# A minibinder for a Lysobacter terminase subunit

The surface we are covering belongs to the putative terminase small subunit from Lysobacter. It is a patch of helices and loops, where tryptophans and other nonpolar side chains lie among arginines and glutamates.

Here is the target: MSSGFYSPEELSAHWRVPAKTLERWRTEGIGPRFCKIAGHVRYRHDDVEQFETASMRSSTTTPAQVSA

And here is our starting binder, 92 residues long: SEEYRRARERVRELIERHARALREAAERGDRRALIEAHRRIVEEAERLGISEEEALELIYDLLIEYYPEDRRLAEILFSAIALYGREKAASQ

Predicted structure:
Amino acid sequence: MSSGFYSPEELSAHWRVPAKTLERWRTEGIGPRFCKIAGHVRYRHDDVEQFETASMRSSTTTPAQVSA
Amino acid sequence: SEEYRRARERVRELIERHARALREAAERGDRRALIEAHRRIVEEAERLGISEEEALELIYDLLIEYYPEDRRLAEILFSAIALYGREKAASQ
Repeated sequence: MSSGFYSPEELSAHWRVPAKTLERWRTEGIGPRFCKIAGHVRYRHDDVEQFETASMRSSTTTPAQVSA
Repeated sequence: SEEYRRARERVRELIERHARALREAAERGDRRALIEAHRRIVEEAERLGISEEEALELIYDLLIEYYPEDRRLAEILFSAIALYGREKAASQ
């Protein structure tokens, strides 16, 4: 199960961030990975989801203490 | 403009005032707390006369500046922006 894509307009609606801001972030090299398919920018759903939470670490990643 | 610079400086101060809450929420993986810290920054900006739309735009711009200066805070702020937007979109 993998492979939906957001267009820039769809990601803009998903995050409620203007498409122009997304373009600026792409130019600055920040934000989720993107690719071009037939010259059109596309964002893979998995890359967007990973990006949304990449800064967060679950307290369950604290070693050994929680898994019991 | 001078008005823009003042608003930007006030929003920067609000981000820094809430930076501890942002970091703690991210450390715990607490999405709700992260969204709430971001919401408070916007609400406090509104109390200073900076509309929600303008405050968000200033935050988006400051994110770019934070990337080279404090990458961890920039990444946390990025997640907060994305999750906040998803929550508002989903509630419609």

The binder's helices 1 and 2 meet target M56, helix 3 lies along the stretch from V17 to I30, and helix 4 crosses W15, W25 and E52. Every structure we discuss is predicted, and every shift in binding is computed rather than measured.

## Helices 3 and 4 across the tryptophans

Our first step, L63V, comes up as a possible gain in predicted affinity. In helix 3, leucine rests against target W25 and I30. Valine keeps only W25, and binder I81 now reaches that tryptophan too, so the shorter side chain may let helix 4 settle closer. We carry V63 forward.

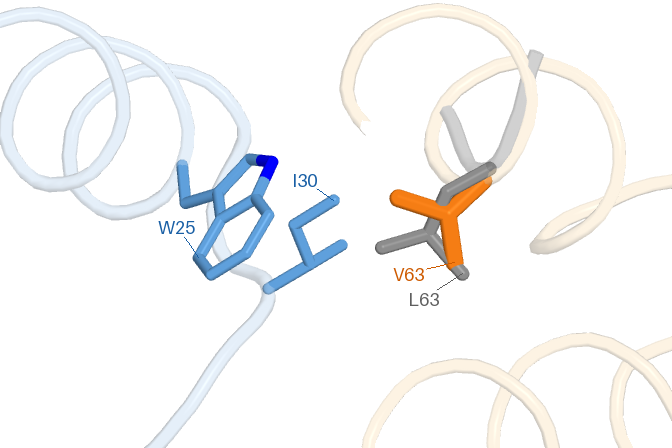
L63V beside target W25 and I30, with the old side chain gray, the new one orange and target residues blue. In every panel, a dashed line is a polar contact in that particular model; the text goes by what most predictions agree on, which may be fewer bonds.

Swapping in Y67R is predicted to leave a far weaker binder. This helix 3 tyrosine covers target I30, and with arginine the binder has no reliable placement. A charged, flexible side chain is probably a poor cover for isoleucine.

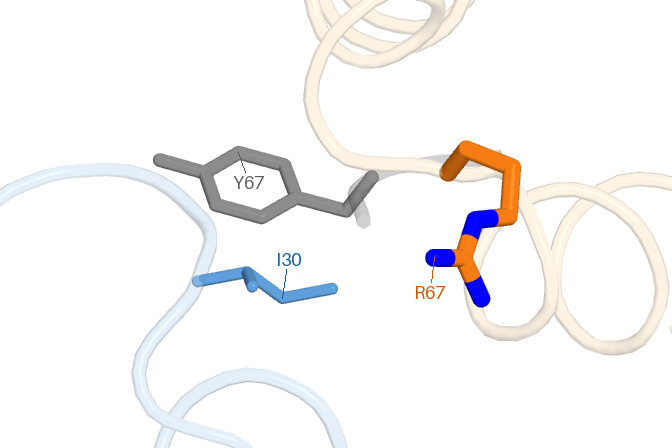
Y67R, laid onto the earlier design's pose, near target I30.

Next we evaluate Y60I, and modelled binding is far looser than in the best design so far. The tyrosine, also in helix 3, lies against target V17, P18, T21 and W25. Its hydroxyl hydrogen-bonds to the backbone of R16, and its own backbone bonds to W25. Isoleucine retains only T21, and new contacts from helix 4 apparently cannot compensate.

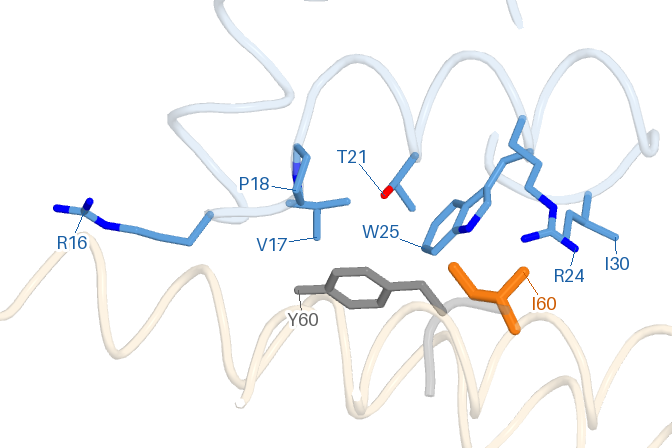
Y60I among target R16, V17, P18, T21, R24, W25 and I30.

With A82Q, binding is expected to fall sharply. This helix 4 alanine sits against target W15, and the glutamine variant yields no dependable complex. There may be little room beside that ring.

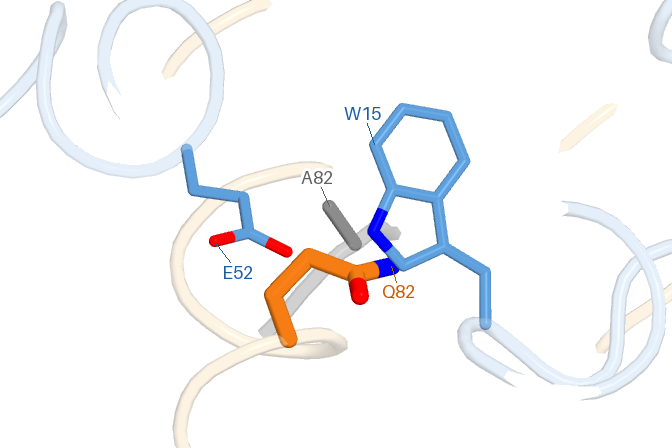
A82Q with target W15 and E52.

The D61V variant brings no real predicted gain or loss. The aspartate in helix 3 forms a salt bridge with target R24, while valine makes no lasting contact. The bridge seems dispensable, perhaps because water competes for both charges. We leave the best design so far as it is.

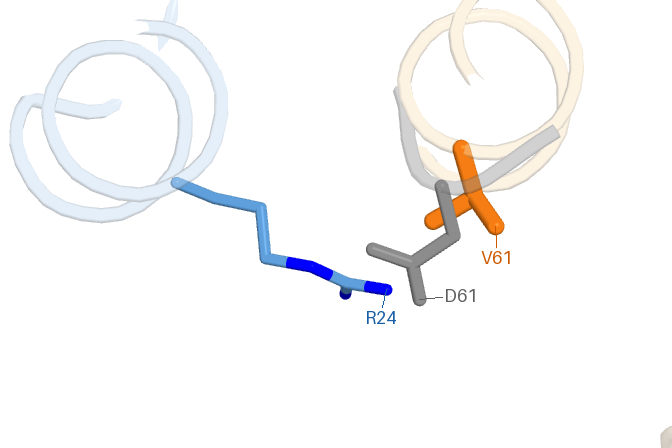
D61V beside target R24.

Pairing E27D with Y60F flags a possible large loss of affinity. Beforehand, E27 in helix 1 only grazes target R57, while Y60 is extensively engaged; afterwards, the binder cannot be placed with confidence. Losing the hydroxyl that bonds to target R16 is a plausible cause, but this step cannot separate the changes.

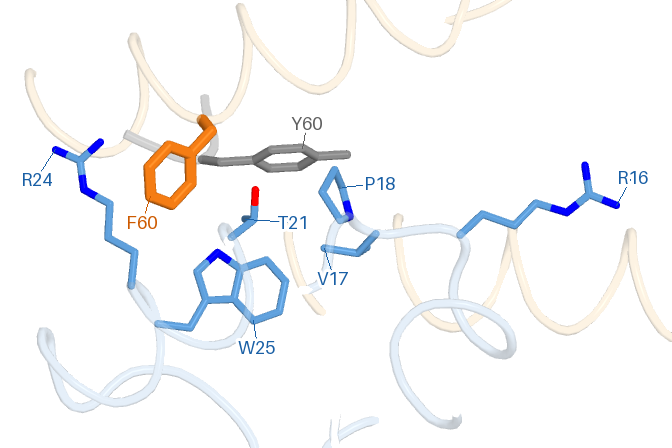
Y60F among target R16, V17, P18, T21, R24 and W25.

Putting in A82M should, by prediction, weaken binding greatly. Methionine keeps alanine's contact with target W15 and adds E52, but binder A26 loses its backbone hydrogen bond to R57, and helix 3 loses packing on W25 and I30. As with glutamine, extra bulk may stop the binder from seating properly.

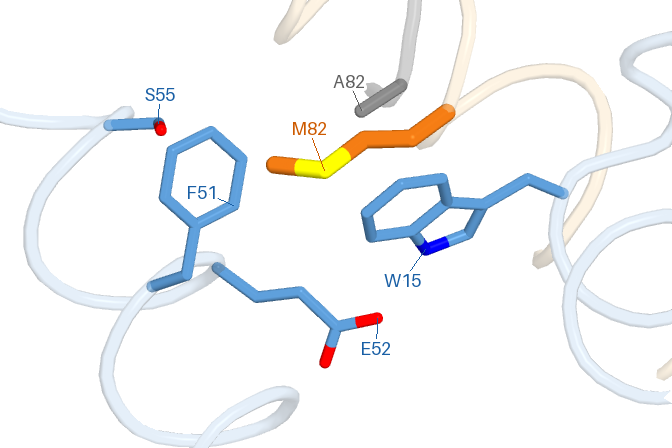
A82M with target W15, F51, E52 and S55.

## The loops around target M56 and R16

Now we consider L34S, which is modelled as a much looser binder. Leucine in helix 2 nestles against target M56, which serine hardly reaches, and binder V63 also loses W25. A small polar group probably cannot replace the hydrophobic packing that suits methionine.

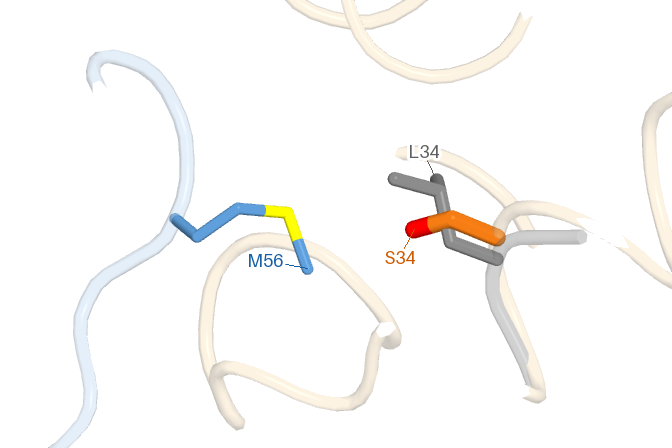
L34S beside target M56.

Once we introduce A25E, expected binding drops steeply. The helix 1 alanine only brushes target M56, and with glutamate no convincing bound arrangement emerges. So slight a contact does not explain the result.

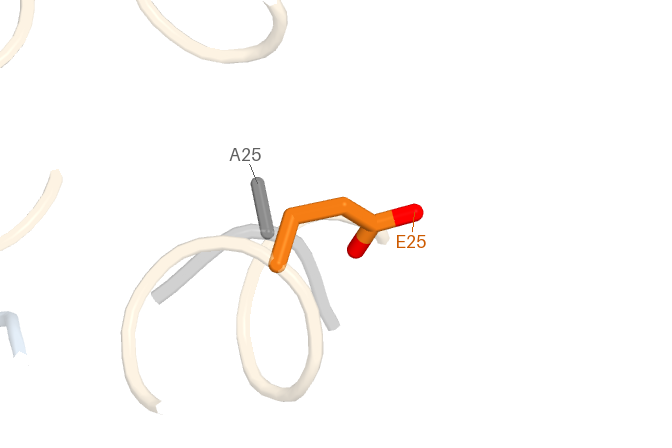
A25E, with no target residue close enough to draw.

The variant with Y67D and K88Y is one to drop, with far worse predicted binding. In helix 4, the new tyrosine leans on target R16, which lysine scarcely touched. But aspartate gives up target I30, binder Y60 loses its hydrogen bond to W25, and F78 loses G31. Uncovering I30 would fit what we saw with Y67R, though either change could contribute.

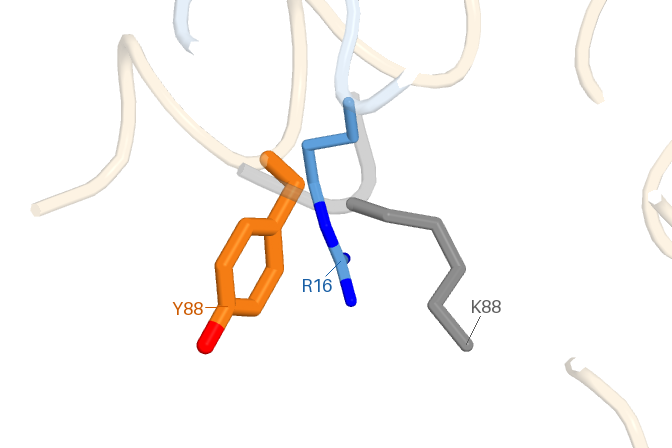
K88Y beside target R16.

For Y60V, the prediction flags a large affinity loss. Of the tyrosine's target partners, valine keeps just T21, and binder V63 and I64 both come off W25, as they did with isoleucine. These short, branched side chains seem unable to span the gap from W25 to the R16 loop.

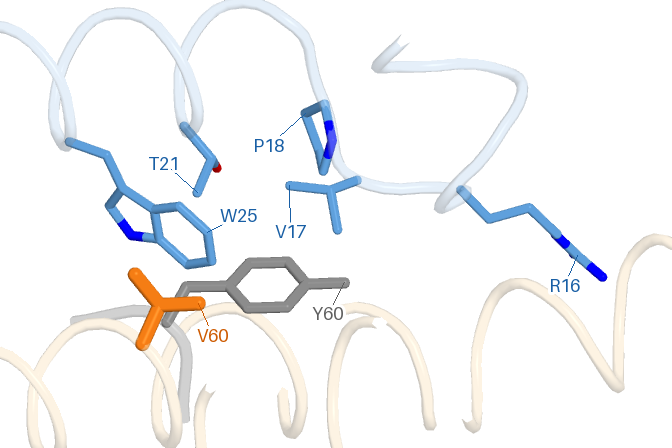
Y60V among target R16, V17, P18, T21 and W25.

Swapping in G85A is expected to make the binder much weaker. This helix 4 glycine passes lightly over target H14, W15 and R16, and alanine leaves the docking uncertain. Alanine usually suits a helix, so the likely trouble is a lack of space for even a methyl group.

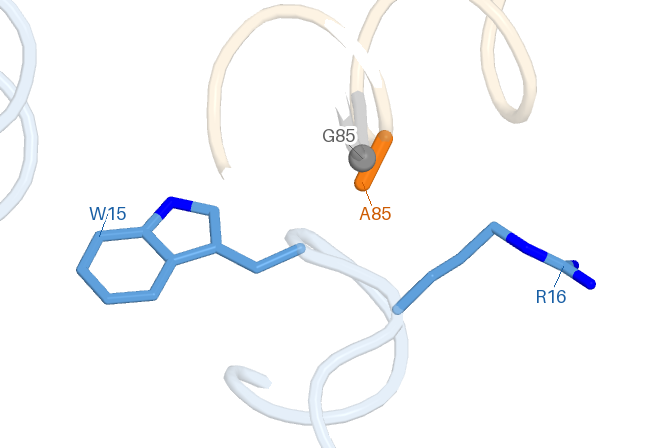
G85A, laid onto the earlier design's pose, near target W15 and R16.

## The polar edges

Here we evaluate D61Q and A89N together, and the binder is predicted to be tighter than the best design so far. Glutamine gives up the salt bridge to target R24 and finds no steady partner. Near the end of helix 4, alanine simply rested on target R16. Asparagine keeps that contact and hydrogen-bonds to R16 and to the backbones of A13 and H14, while binder K88 also settles against R16.

An amide can both donate and accept hydrogen bonds, which plausibly suits the end of a target helix, although neither change is tested alone. We keep both.

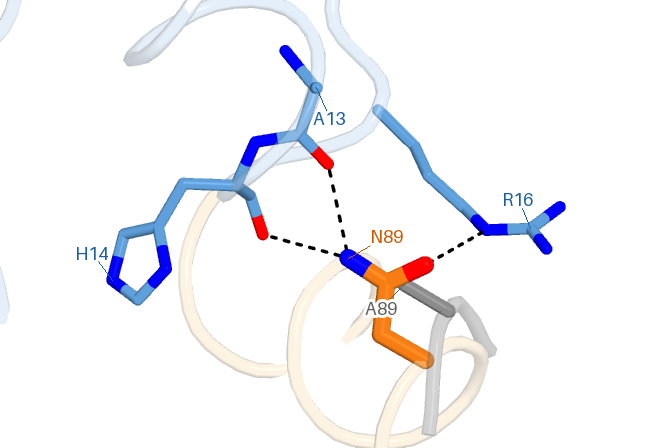
A89N with target A13, H14 and R16.

With E69R, binding is expected to increase. Neither side chain at this helix 3 position holds on to the target, but binder Q61 now hydrogen-bonds to target R24. The effect may be indirect, through charge balance or a small shift of the helix. R69 stays in.

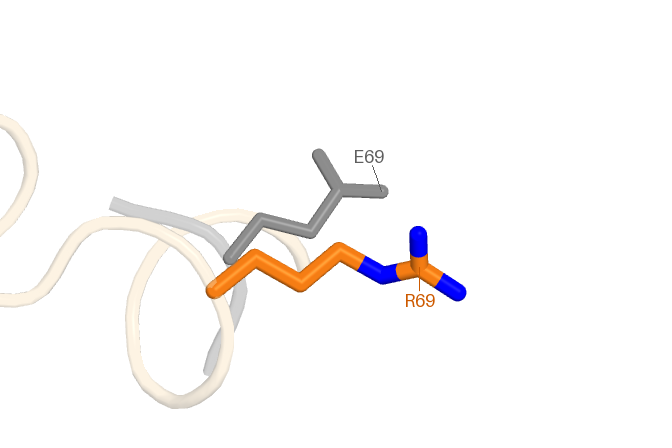
E69R, with no target residue near enough to show.

## Around target W25, I30 and S55

The F78L variant comes out about even in predicted binding. From helix 4, phenylalanine touches target W25, I30, G31 and F51. Leucine holds only W25 and F51, and binder I64 loses I30. Hydrophobic contact with the two aromatic rings may be enough here, but without a gain we retain F78.

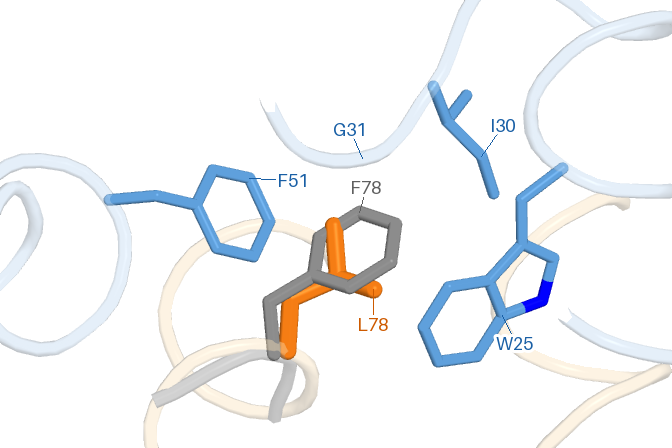
F78L among target W25, I30, G31 and F51.

Combining R31F and I76K signals a large loss of computed affinity. R31 in helix 2 skims target T53 and M56, and I76 in helix 4 skims S55. With both replaced, we get no trustworthy placement. Those faint contacts do not tell us why, or which change matters.

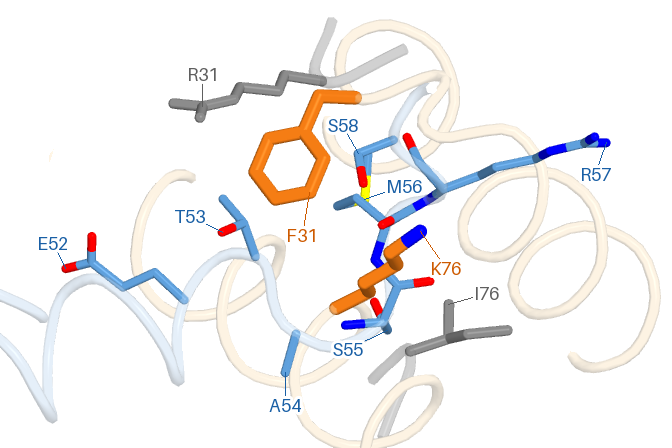
R31F and I76K, laid onto the earlier design's pose, beside target E52 through S58.

Substituting I64F leaves a far weaker binder in the prediction. At this helix 3 position, both side chains meet target R24, W25, E28 and I30, so the contacts offer no explanation. The larger, flat ring may simply fit less well.

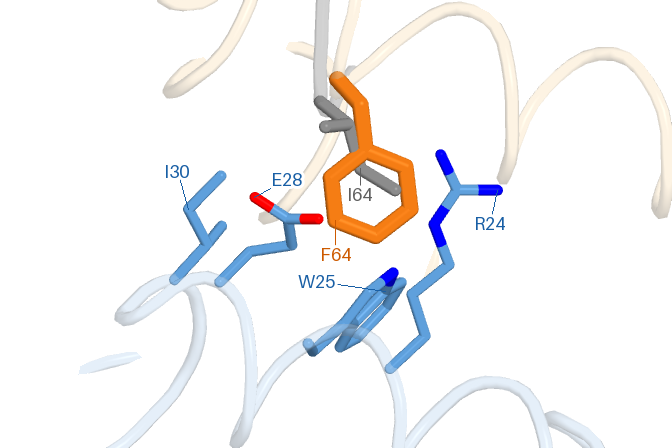
I64F among target R24, W25, E28 and I30.

## The whole interface

The best design overall carries L63V, D61Q, A89N and E69R. It is predicted to bind far better than the start, with a confidently modelled interface.

Its sequence is: SEEYRRARERVRELIERHARALREAAERGDRRALIEAHRRIVEEAERLGISEEEALELIYQLVIEYYPRDRRLAEILFSAIALYGREKNASQ

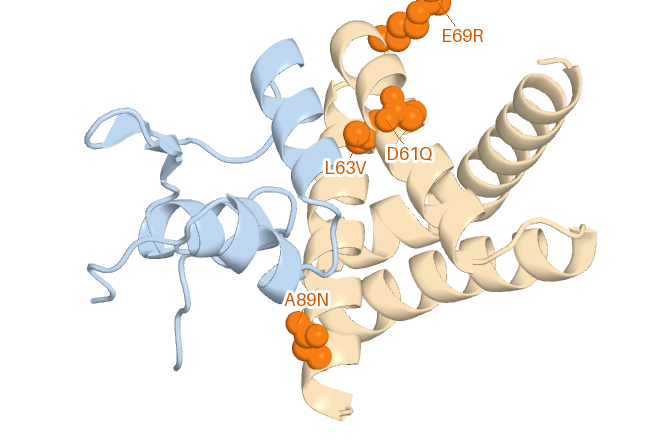
The final complex, with the target pale blue, the binder pale orange and the side chains that differ from the start as orange spheres.

So what does this target want? Along the binder's helix 3, the predictions favor tyrosine at 60, spanning target W25 and the R16 loop, compact valine and isoleucine at 63 and 64, and tyrosine at 67 over target I30. In helix 2, they favor leucine at 34 against target M56.

Along helix 4, they favor a hydrophobic residue at 78, either phenylalanine or leucine, and very small ones facing target W15: alanine at 82 and glycine at 85. At the edges, they favor asparagine at 89 together with glutamine at 61, both offering hydrogen bonds, and arginine over glutamate at 69.

The predictions argue against adding bulk at binder positions 64, 82 and 85, shortening the side chain at 60, putting glutamate at 25, and replacing the packing at 34 or 67 with small polar or charged groups.